A phenylalanine, next to a proline in a surface loop, marks the binding site on this target, a bacterial intradiol ring-cleavage dioxygenase domain-containing protein. Loops form the whole site, and a 77-residue minibinder meets them mainly with its strands.

Target sequence: MNRFVMPYGILCFPVFFLTGFGNFPKETFLPELTQAKAEAGTHTSQTEPALPCEPTPSDVLGPFYEPNAPERVTVGKGHVLSGVVRSSKDCSPLEGVRIELWLAGPDGKYNDNYRATMFSKKTGEYRFESHFPPPYSGRPSHIHIKVEAKGYHPLITQFYPLQGQLESKFDLVLIPVNL

Starting binder: MVIRIKRMTEEEAEELKERLLEELGDKYDKVGFQPPSEDTEDGYLGVQPKDDDDEEEILEFIEEFLDDRGFEYEVER

Predicted complex (target, then binder):
Amino acid sequence: MNRFVMPYGILCFPVFFLTGFGNFPKETFLPELTQAKAEAGTHTSQTEPALPCEPTPSDVLGPFYEPNAPERVTVGKGHVLSGVVRSSKDCSPLEGVRIELWLAGPDGKYNDNYRATMFSKKTGEYRFESHFPPPYSGRPSHIHIKVEAKGYHPLITQFYPLQGQLESKFDLVLIPVNL
Amino acid sequence: MVIRIKRMTEEEAEELKERLLEELGDKYDKVGFQPPSEDTEDGYLGVQPKDDDDEEEILEFIEEFLDDRGFEYEVER
């Protein structure tokens, strides 16, 4: 049973400010305090630039990952996974990002036929065509994904297509590496 | 098959893989291990049997190895 993920106060921080309203702000002599808050919020009335999109949650790599998958965008037919690789900083698309995908074959077995490496396009888009992944070892159908881009933390995740769907969308939102 | 094993080290997994290869190497196509990370004590052992009939024999071998050494584990089925 998964524990409830702490809500970690998503977006609670740039929080609150301006309780000093109600004075006649036109000539308020708290410019220093207002200035400090105004400087932090002068750009947008918030202290930070907007954070346009949530990072894609990570997941386990699994025991069957192998590096150096063949470069291709198709390993079968029956399902299309597509989306956009983005920076979580501003939700902007990321070009040339290395994406590795692997899934169990139609017989439930992993091998080199069902592994792929590709790179996001100038628009940040990627598109992967495969068979619909069978359930494996008591797990629901899934596609493993590993994403690497310079200046970003690597993303290791899994996508779970819904039974009967021929197409799915899944954005790959990466977290920048900062100081 | 995938088995989630608490606190198995890479050295212990290599021992298990060696024993598995010696005893049942003709019964599986692939074995892999993802060790625990800094954020989790879970490791993941994966074995891909050649046939469904071989899966039960392989699982019994692995469970005996893990039980004998006191590992906490769960078979993901």
């Amino acid at each position: 049973m998964n524990r409830f993920v702490m809500p970690y106060g998503i977006l609670c921080f740039p929080v609150f400010f301006l309780t000093g309203f109600g004075n006649f702000p036109k000539e308020t002599f708290l410019p220093e305090l207002t200035q400090a808050k105004a400087e932090a919020g002068t750009h947008t009335s918030q202290t930070e630039p907007a954070l346009p999109c949530e990072p894609t949650p990570s997941d386990v790599l699994g025991p069957f990952y192998e590096p150096n998958a063949p470069e291709r965008v198709t390993v079968g037919k029956g399902h299309v996974l597509s989306g956009v690789v983005r920076s979580s900083k501003d939700c902007s698309p990321l070009e040339g990002v290395r994406i590795e995908l692997w899934l169990a074959g139609p017989d439930g077995k992993y091998n080199d036929n069902y592994r792929a490496t590709m790179f996001s396009k100038k628009t940040g888009e990627y598109r992967f065509e495969s068979h619909f992944p069978p359930p494996y070892s008591g797990r629901p159908s899934h596609i493993h994904i590993k994403v690497e881009a310079k200046g970003y933390h690597p993303l290791i995740t899994q996508f779970y297509p819904l039974q009967g769907q021929l197409e799915s969308k899944f954005d790959l939102v990466l977290i920048p590496v900062n100081l | 098959m995938v088995i989630r094993i608490k606190r198995m080290t890479e050295e212990e997994a290599e021992e298990l893989k060696e024993r598995l290869l010696e005893e049942l190497g003709d019964k599986y196509d692939k074995v892999g291990f993802q060790p625990p990370s800094e954020d989790t004590e879970d490791g993941y052992l994966g074995v891909q049997p050649k046939d469904d009939d071989d899966e039960e024999e392989i699982l019994e071998f692995i469970e005996e190895f893990l039980d004998d050494r006191g590992f906490e584990y769960e078979v993901e089925r």

Nothing here is measured: structures and effects on binding are all computed. Each variant makes substitutions in the baseline, the best binder so far.

## Position 48

What happens on changing glutamine 48 to lysine? On the binder's third strand, Gln48 rests against the target's Phe64, Lys109 and Tyr110 and hydrogen-bonds to the Tyr110 backbone.

Predicted affinity is far lower, and the model finds no reliable pose. A positive charge beside the target's Lys109 is a plausible cause.

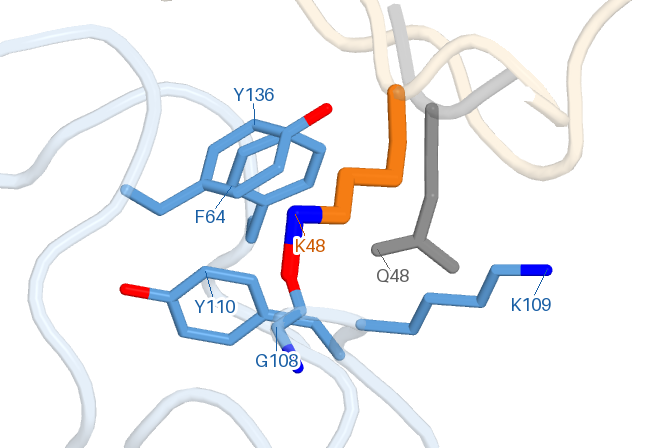
Glutamine 48 to lysine, with the old side chain gray, the new one orange, and target residues including Phe64, Lys109 and Tyr110 blue. Dashes in these pictures mark polar contacts in a single prediction; some don't hold up in repeat predictions, and the text doesn't count them.

## Position 34

Gln34, on the binder's second strand, touches the target's Leu61 and Gly62 and hydrogen-bonds to their backbone. How does glutamine 34 to glutamate fare?

It ranks about level with the baseline and is not kept. Glu34 retains those contacts and also reaches the target's Val60, so its similar shape seems to serve despite the charge.

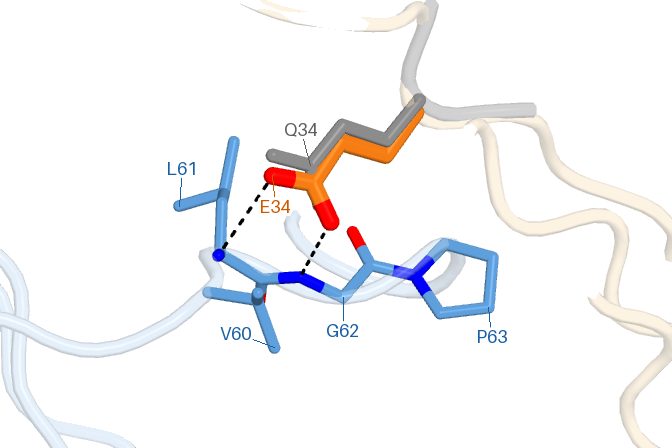
Glutamine 34 to glutamate, beside target residues Val60 through Pro63.

## Positions 30 and 44

What follows from lysine 30 to tryptophan together with tyrosine 44 to alanine? Lys30, on the binder's second strand, lies against the target's Phe64 and forms a salt bridge with its Glu66. Third-strand Tyr44 meets the target's Val60.

By the model, this variant is far less likely to bind, and it cannot be placed with confidence. Removing the charge or the tyrosine ring could each be responsible.

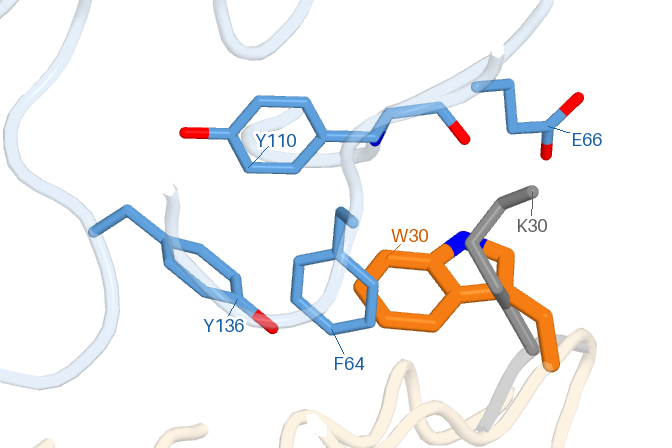
Lysine 30 to tryptophan, laid onto the earlier pose near the target's Phe64, Glu66 and Tyr110.

## Position 32

The binder's Gly32, on the second strand, only grazes the target's Pro63 and Phe64. What does glycine 32 to valine do?

It is expected to reduce affinity. Val32 packs against both residues, and the binder's Val2 and Glu55 gain contacts with the target's Pro63 and Ser137, respectively. However, the binder's Gln34 loses its hydrogen bond to the target's Leu61, suggesting that added bulk disturbs the strand's fit.

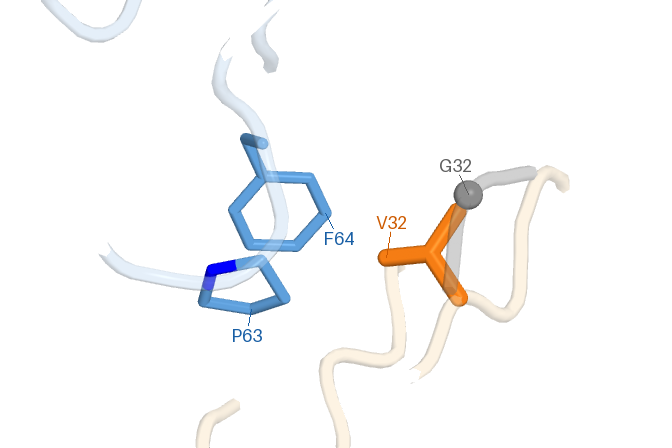
Glycine 32 to valine, with the target's Pro63 and Phe64.

## Position 77

How does the model treat arginine 77 to glutamine? This residue ends the binder chain and brushes the target's Ser137 and Gly138.

Predicted affinity is essentially unchanged, and the baseline stands. Gln77 skims the same residues and the target's Arg139, probably too lightly to matter.

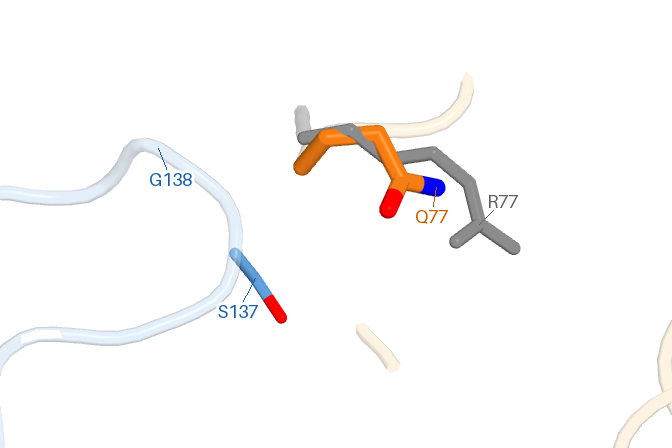
Arginine 77 to glutamine, near the target's Ser137 and Gly138.

## Position 48

What comes of glutamine 48 to arginine, where the glutamine contacts the target's Phe64, Lys109 and Tyr110?

The variant ranks far lower, with no dependable pose. Arginine and lysine give the same result, which strengthens the inference that a long, positive side chain is unwelcome near the target's Lys109.

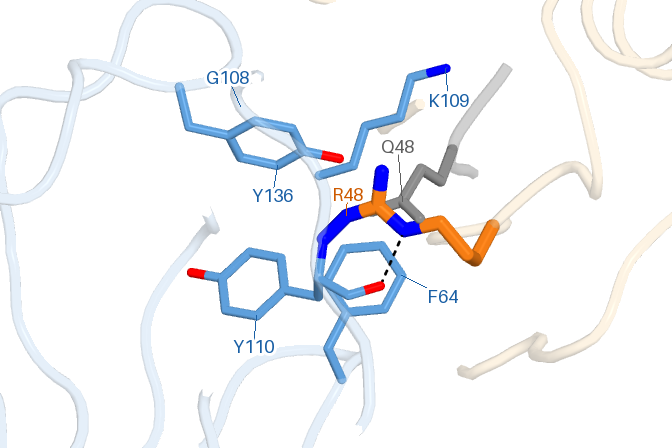
Glutamine 48 to arginine, among the target's Phe64, Lys109, Tyr110 and Tyr136.

## Position 33

Second-strand Phe33 of the binder makes slight contact with the target's Pro63. What is the effect of phenylalanine 33 to leucine?

The model finds binding about as likely as before, and the baseline stays. Leu33 makes a backbone-to-backbone hydrogen bond with Pro63, while the binder's Lys50 loses its backbone bond to the target's Lys109. The two may offset each other.

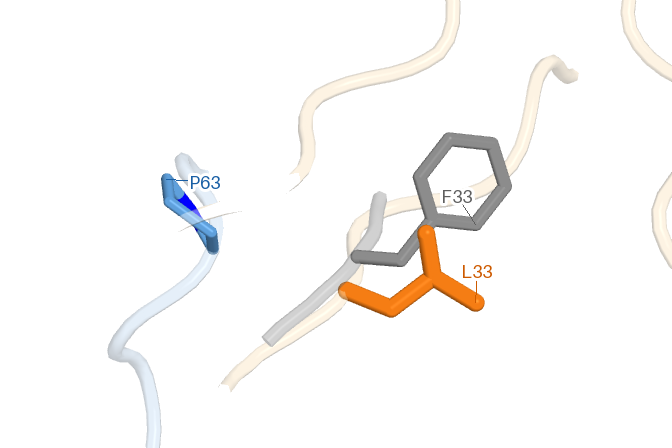
Phenylalanine 33 to leucine, beside the target's Pro63.

## Positions 32 and 76

How do glycine 32 to histidine and glutamate 76 to leucine perform together? The glycine skims the target's Pro63 and Phe64, and the glutamate, in a loop, hydrogen-bonds through its backbone to the target's Ser137.

Predicted affinity drops sharply, and no trustworthy pose emerges. Crowding by histidine would fit the valine result, though the leucine may contribute.

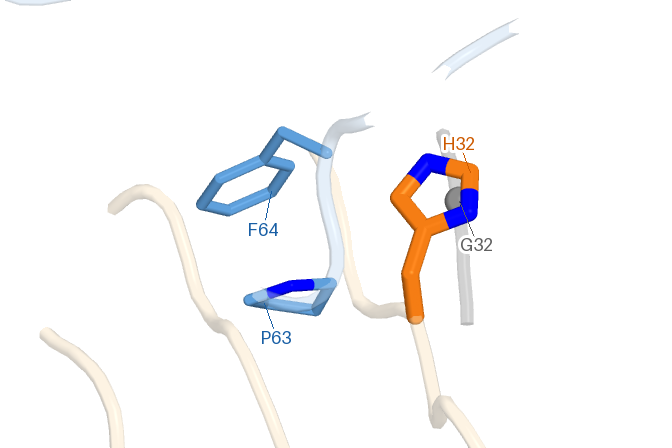
Glycine 32 to histidine, with the target's Pro63 and Phe64.

## Positions 48 and 49

What about glutamine 48 to methionine with proline 49 to tyrosine? The glutamine both packs and hydrogen-bonds at the target's Tyr110, while the proline, next along the strand, just reaches the target's Lys109.

This pair ranks lower. Met48 still lies against the target's Phe64, Lys109 and Tyr110 but lacks the hydrogen bond, and Tyr49 remains marginal. The missing bond is a likely cost, although replacing proline could also matter.

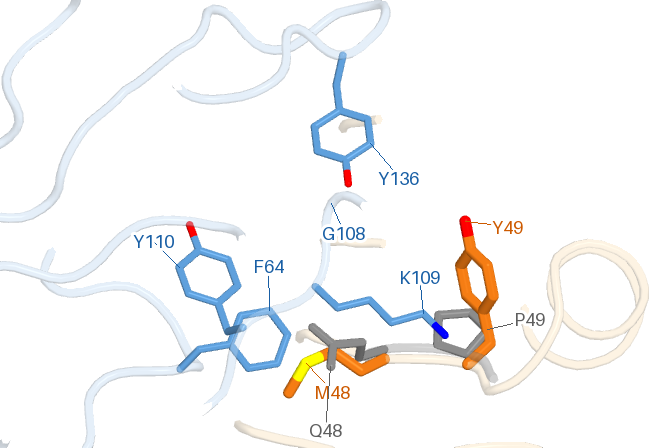
Glutamine 48 to methionine and proline 49 to tyrosine, near the target's Phe64, Lys109 and Tyr110.

## Positions 30 and 76

The binder's Lys30 contacts the target's Phe64 and Glu66, and the binder's Glu76 bonds to the target's Ser137. Where do lysine 30 to arginine and glutamate 76 to glutamine lead?

Together they are expected to reduce affinity. The old contacts at both positions persist, and Arg30 adds a hydrogen bond to the target's Tyr110 backbone, so the contacts do not explain the decline.

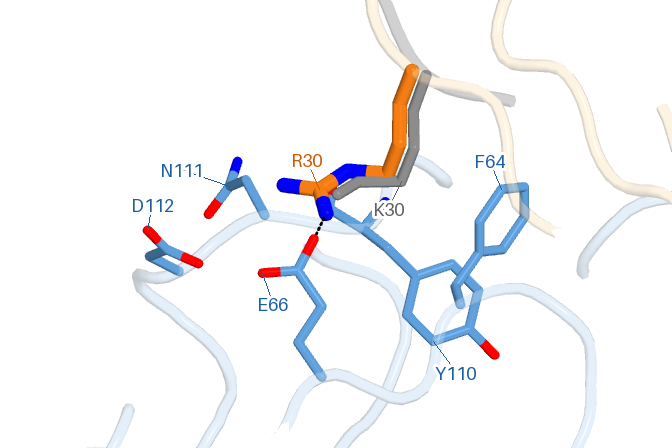
Lysine 30 to arginine, with the target's Phe64, Glu66 and Tyr110.

## Positions 2 and 34

What results from valine 2 to isoleucine plus glutamine 34 to serine? The valine, on the first strand, makes a backbone hydrogen bond to the target's Ser137. The glutamine bonds to the target's Leu61 and Gly62.

Predicted affinity is higher, and this variant becomes the baseline. Ile2 packs against the target's Tyr136 in place of the Ser137 bond, Ser34 keeps only packing with Gly62, and the binder's Lys50 loses its bond to the target's Lys109. Added hydrophobic contact may outweigh the lost hydrogen bonds, but neither substitution can be credited alone.

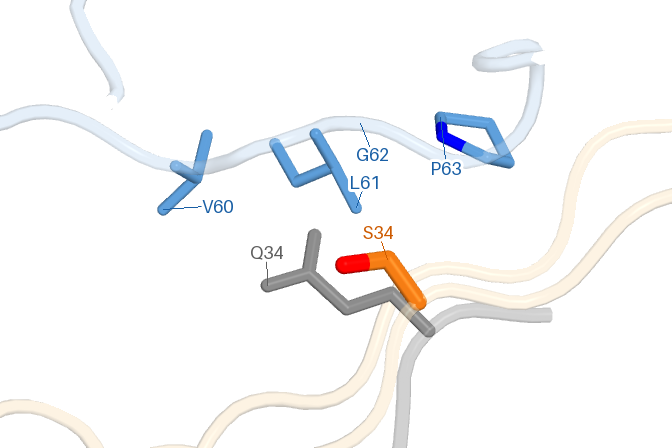
Glutamine 34 to serine, beside target residues Val60 through Pro63.

## Position 32

How does glycine 32 to lysine turn out, given the glycine's faint contact with the target's Pro63 and Phe64?

Binding is far less likely, by the model. Lys32 packs against both and forms a salt bridge with the target's Glu66, while the binder's Lys30 loses that bridge and bonds to the target's Tyr110 backbone. The binder's Ile2 gains Pro63, but its Ser34 leaves the target's Gly62. Again, a side chain here seems to displace neighboring contacts.

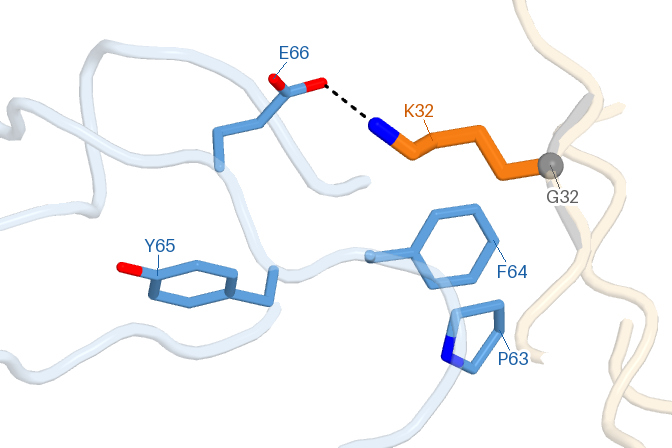
Glycine 32 to lysine, with the old binder laid onto the new pose near the target's Pro63, Phe64 and Glu66.

## Position 40

Thr40, in a binder loop, has no consistent contact with the target. What does threonine 40 to serine bring?

The variant ranks higher and is carried forward. Ser40 only grazes the target's Val60, but the binder's Asp39 now touches and hydrogen-bonds to the target's Ser58, and the binder's Ile2 meets the target's Pro63. Dropping a methyl group may let the loop settle closer.

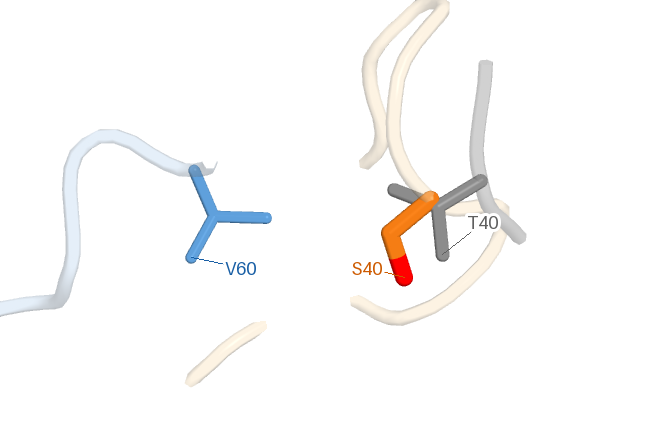
Threonine 40 to serine, near the target's Val60.

## Positions 33 and 48

What happens with phenylalanine 33 to tyrosine and glutamine 48 to aspartate? The phenylalanine brushes the target's Pro63, and the glutamine spans its Phe64, Lys109 and Tyr110.

The pair is expected to reduce affinity greatly. Tyr33 stays peripheral. Asp48 touches Lys109 and hydrogen-bonds to the target's Tyr136 and Tyr110 backbone, but no longer packs against Phe64 or Tyr110. The binder's Asp39 also loses the target's Ser58 and Asp59. Aspartate may be too short at position 48, though its effect is not isolated.

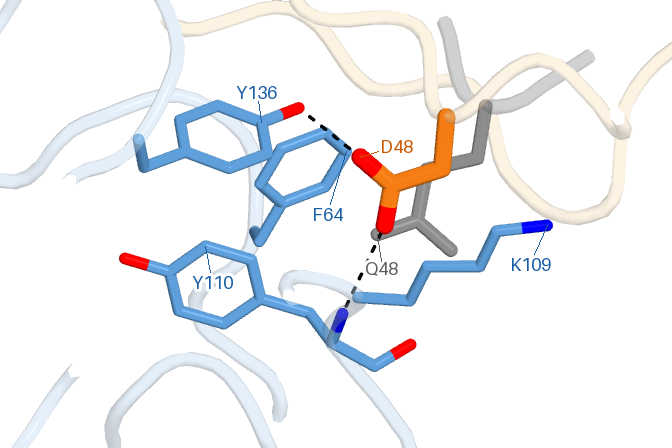
Glutamine 48 to aspartate, among the target's Phe64, Lys109, Tyr110 and Tyr136.

## Positions 30 and 49

How do lysine 30 to serine and proline 49 to asparagine fare? The lysine rests on the target's Phe64 and pairs with its Glu66, while the proline grazes the target's Lys109.

Predicted affinity is lower. Ser30 has no salt bridge and scarcely reaches Phe64, while Asn49 gains a backbone hydrogen bond to Lys109. The losses may outweigh that gain, though either substitution could be responsible.

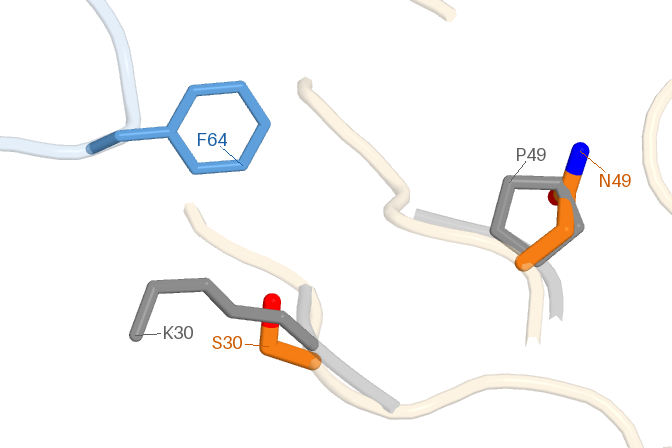
Lysine 30 to serine and proline 49 to asparagine, with the old binder laid onto the new pose near the target's Phe64.

## Position 45

The binder's Leu45, on the third strand, hardly meets the target's Pro63. How does leucine 45 to phenylalanine compare?

It ranks far below the baseline. Phe45 has no stable target contact, the pose moves, and the binder's Gln48 stops packing against the target's Phe64 and Tyr110. The larger side chain may alter the binder's own packing, and with it the interface.

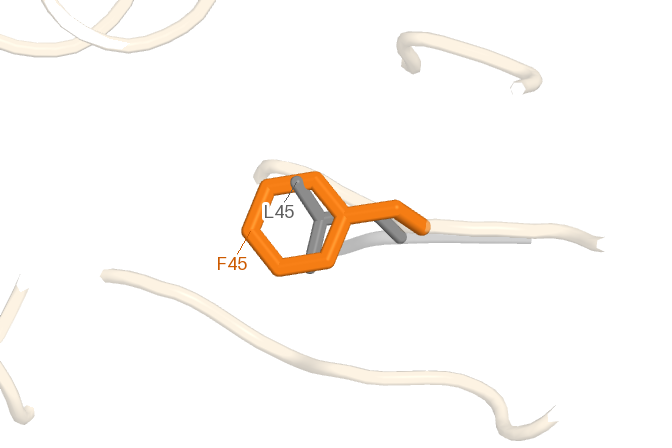
Leucine 45 to phenylalanine, with the old binder laid onto the new pose and no target residue near enough to draw.

## Positions 39 and 48

What follows from aspartate 39 to glutamate with glutamine 48 to glutamate? The loop aspartate touches the target's Ser58 and Asp59, hydrogen-bonding to the former. The glutamine meets the target's Phe64, Lys109 and Tyr110.

The pair is expected to enhance affinity, and both are kept. Glu39 holds the old contacts and extends to the target's Val60. Glu48 stops packing against Tyr110 but keeps the bond to its backbone, still touches Phe64 and Lys109, and adds a hydrogen bond to the target's Tyr136. Longer reach at 39 and a negative charge near Lys109 could each help.

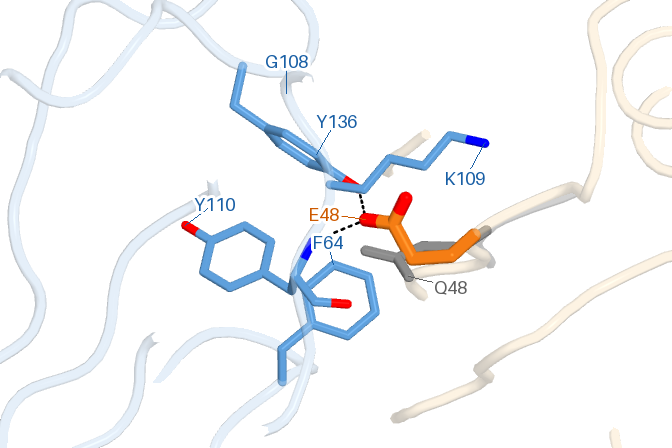
Glutamine 48 to glutamate, among the target's Phe64, Lys109, Tyr110 and Tyr136.

## What the target wants

This last variant is the best overall and ranks far above the starting binder. It carries Ile2, Ser34, Glu39, Ser40 and Glu48, and the model is confident of its interface.

Final binder: MIIRIKRMTEEEAEELKERLLEELGDKYDKVGFSPPSEESEDGYLGVEPKDDDDEEEILEFIEEFLDDRGFEYEVER

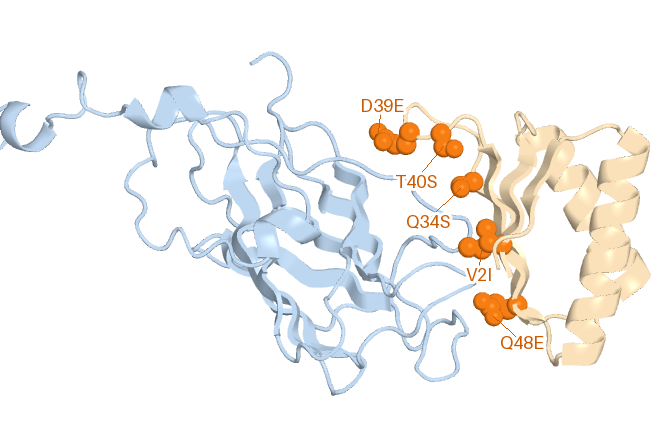
The final complex, with the target pale blue, the binder pale orange, and side chains that differ from the start as orange spheres.

The predictions favor a hydrogen-bonding side chain at binder position 48, preferably glutamate, that reaches the target's Phe64, Tyr136 and Tyr110 backbone. They favor lysine at 30, paired with the target's Glu66, and isoleucine at 2, against its Pro63 and Tyr136. Glutamate at 39 and tyrosine at 44 cover target residues Ser58 to Val60, with small serines at 34 and 40, while the backbone at 76 bonds to the target's Ser137. Of the retained substitutions, only Ser40 is tested alone.

They disfavor positive charge at 48, bulk in place of the binder's Gly32, and phenylalanine at 45. Variants with methionine or aspartate at 48, or without Lys30, also rank lower, though each includes a second substitution.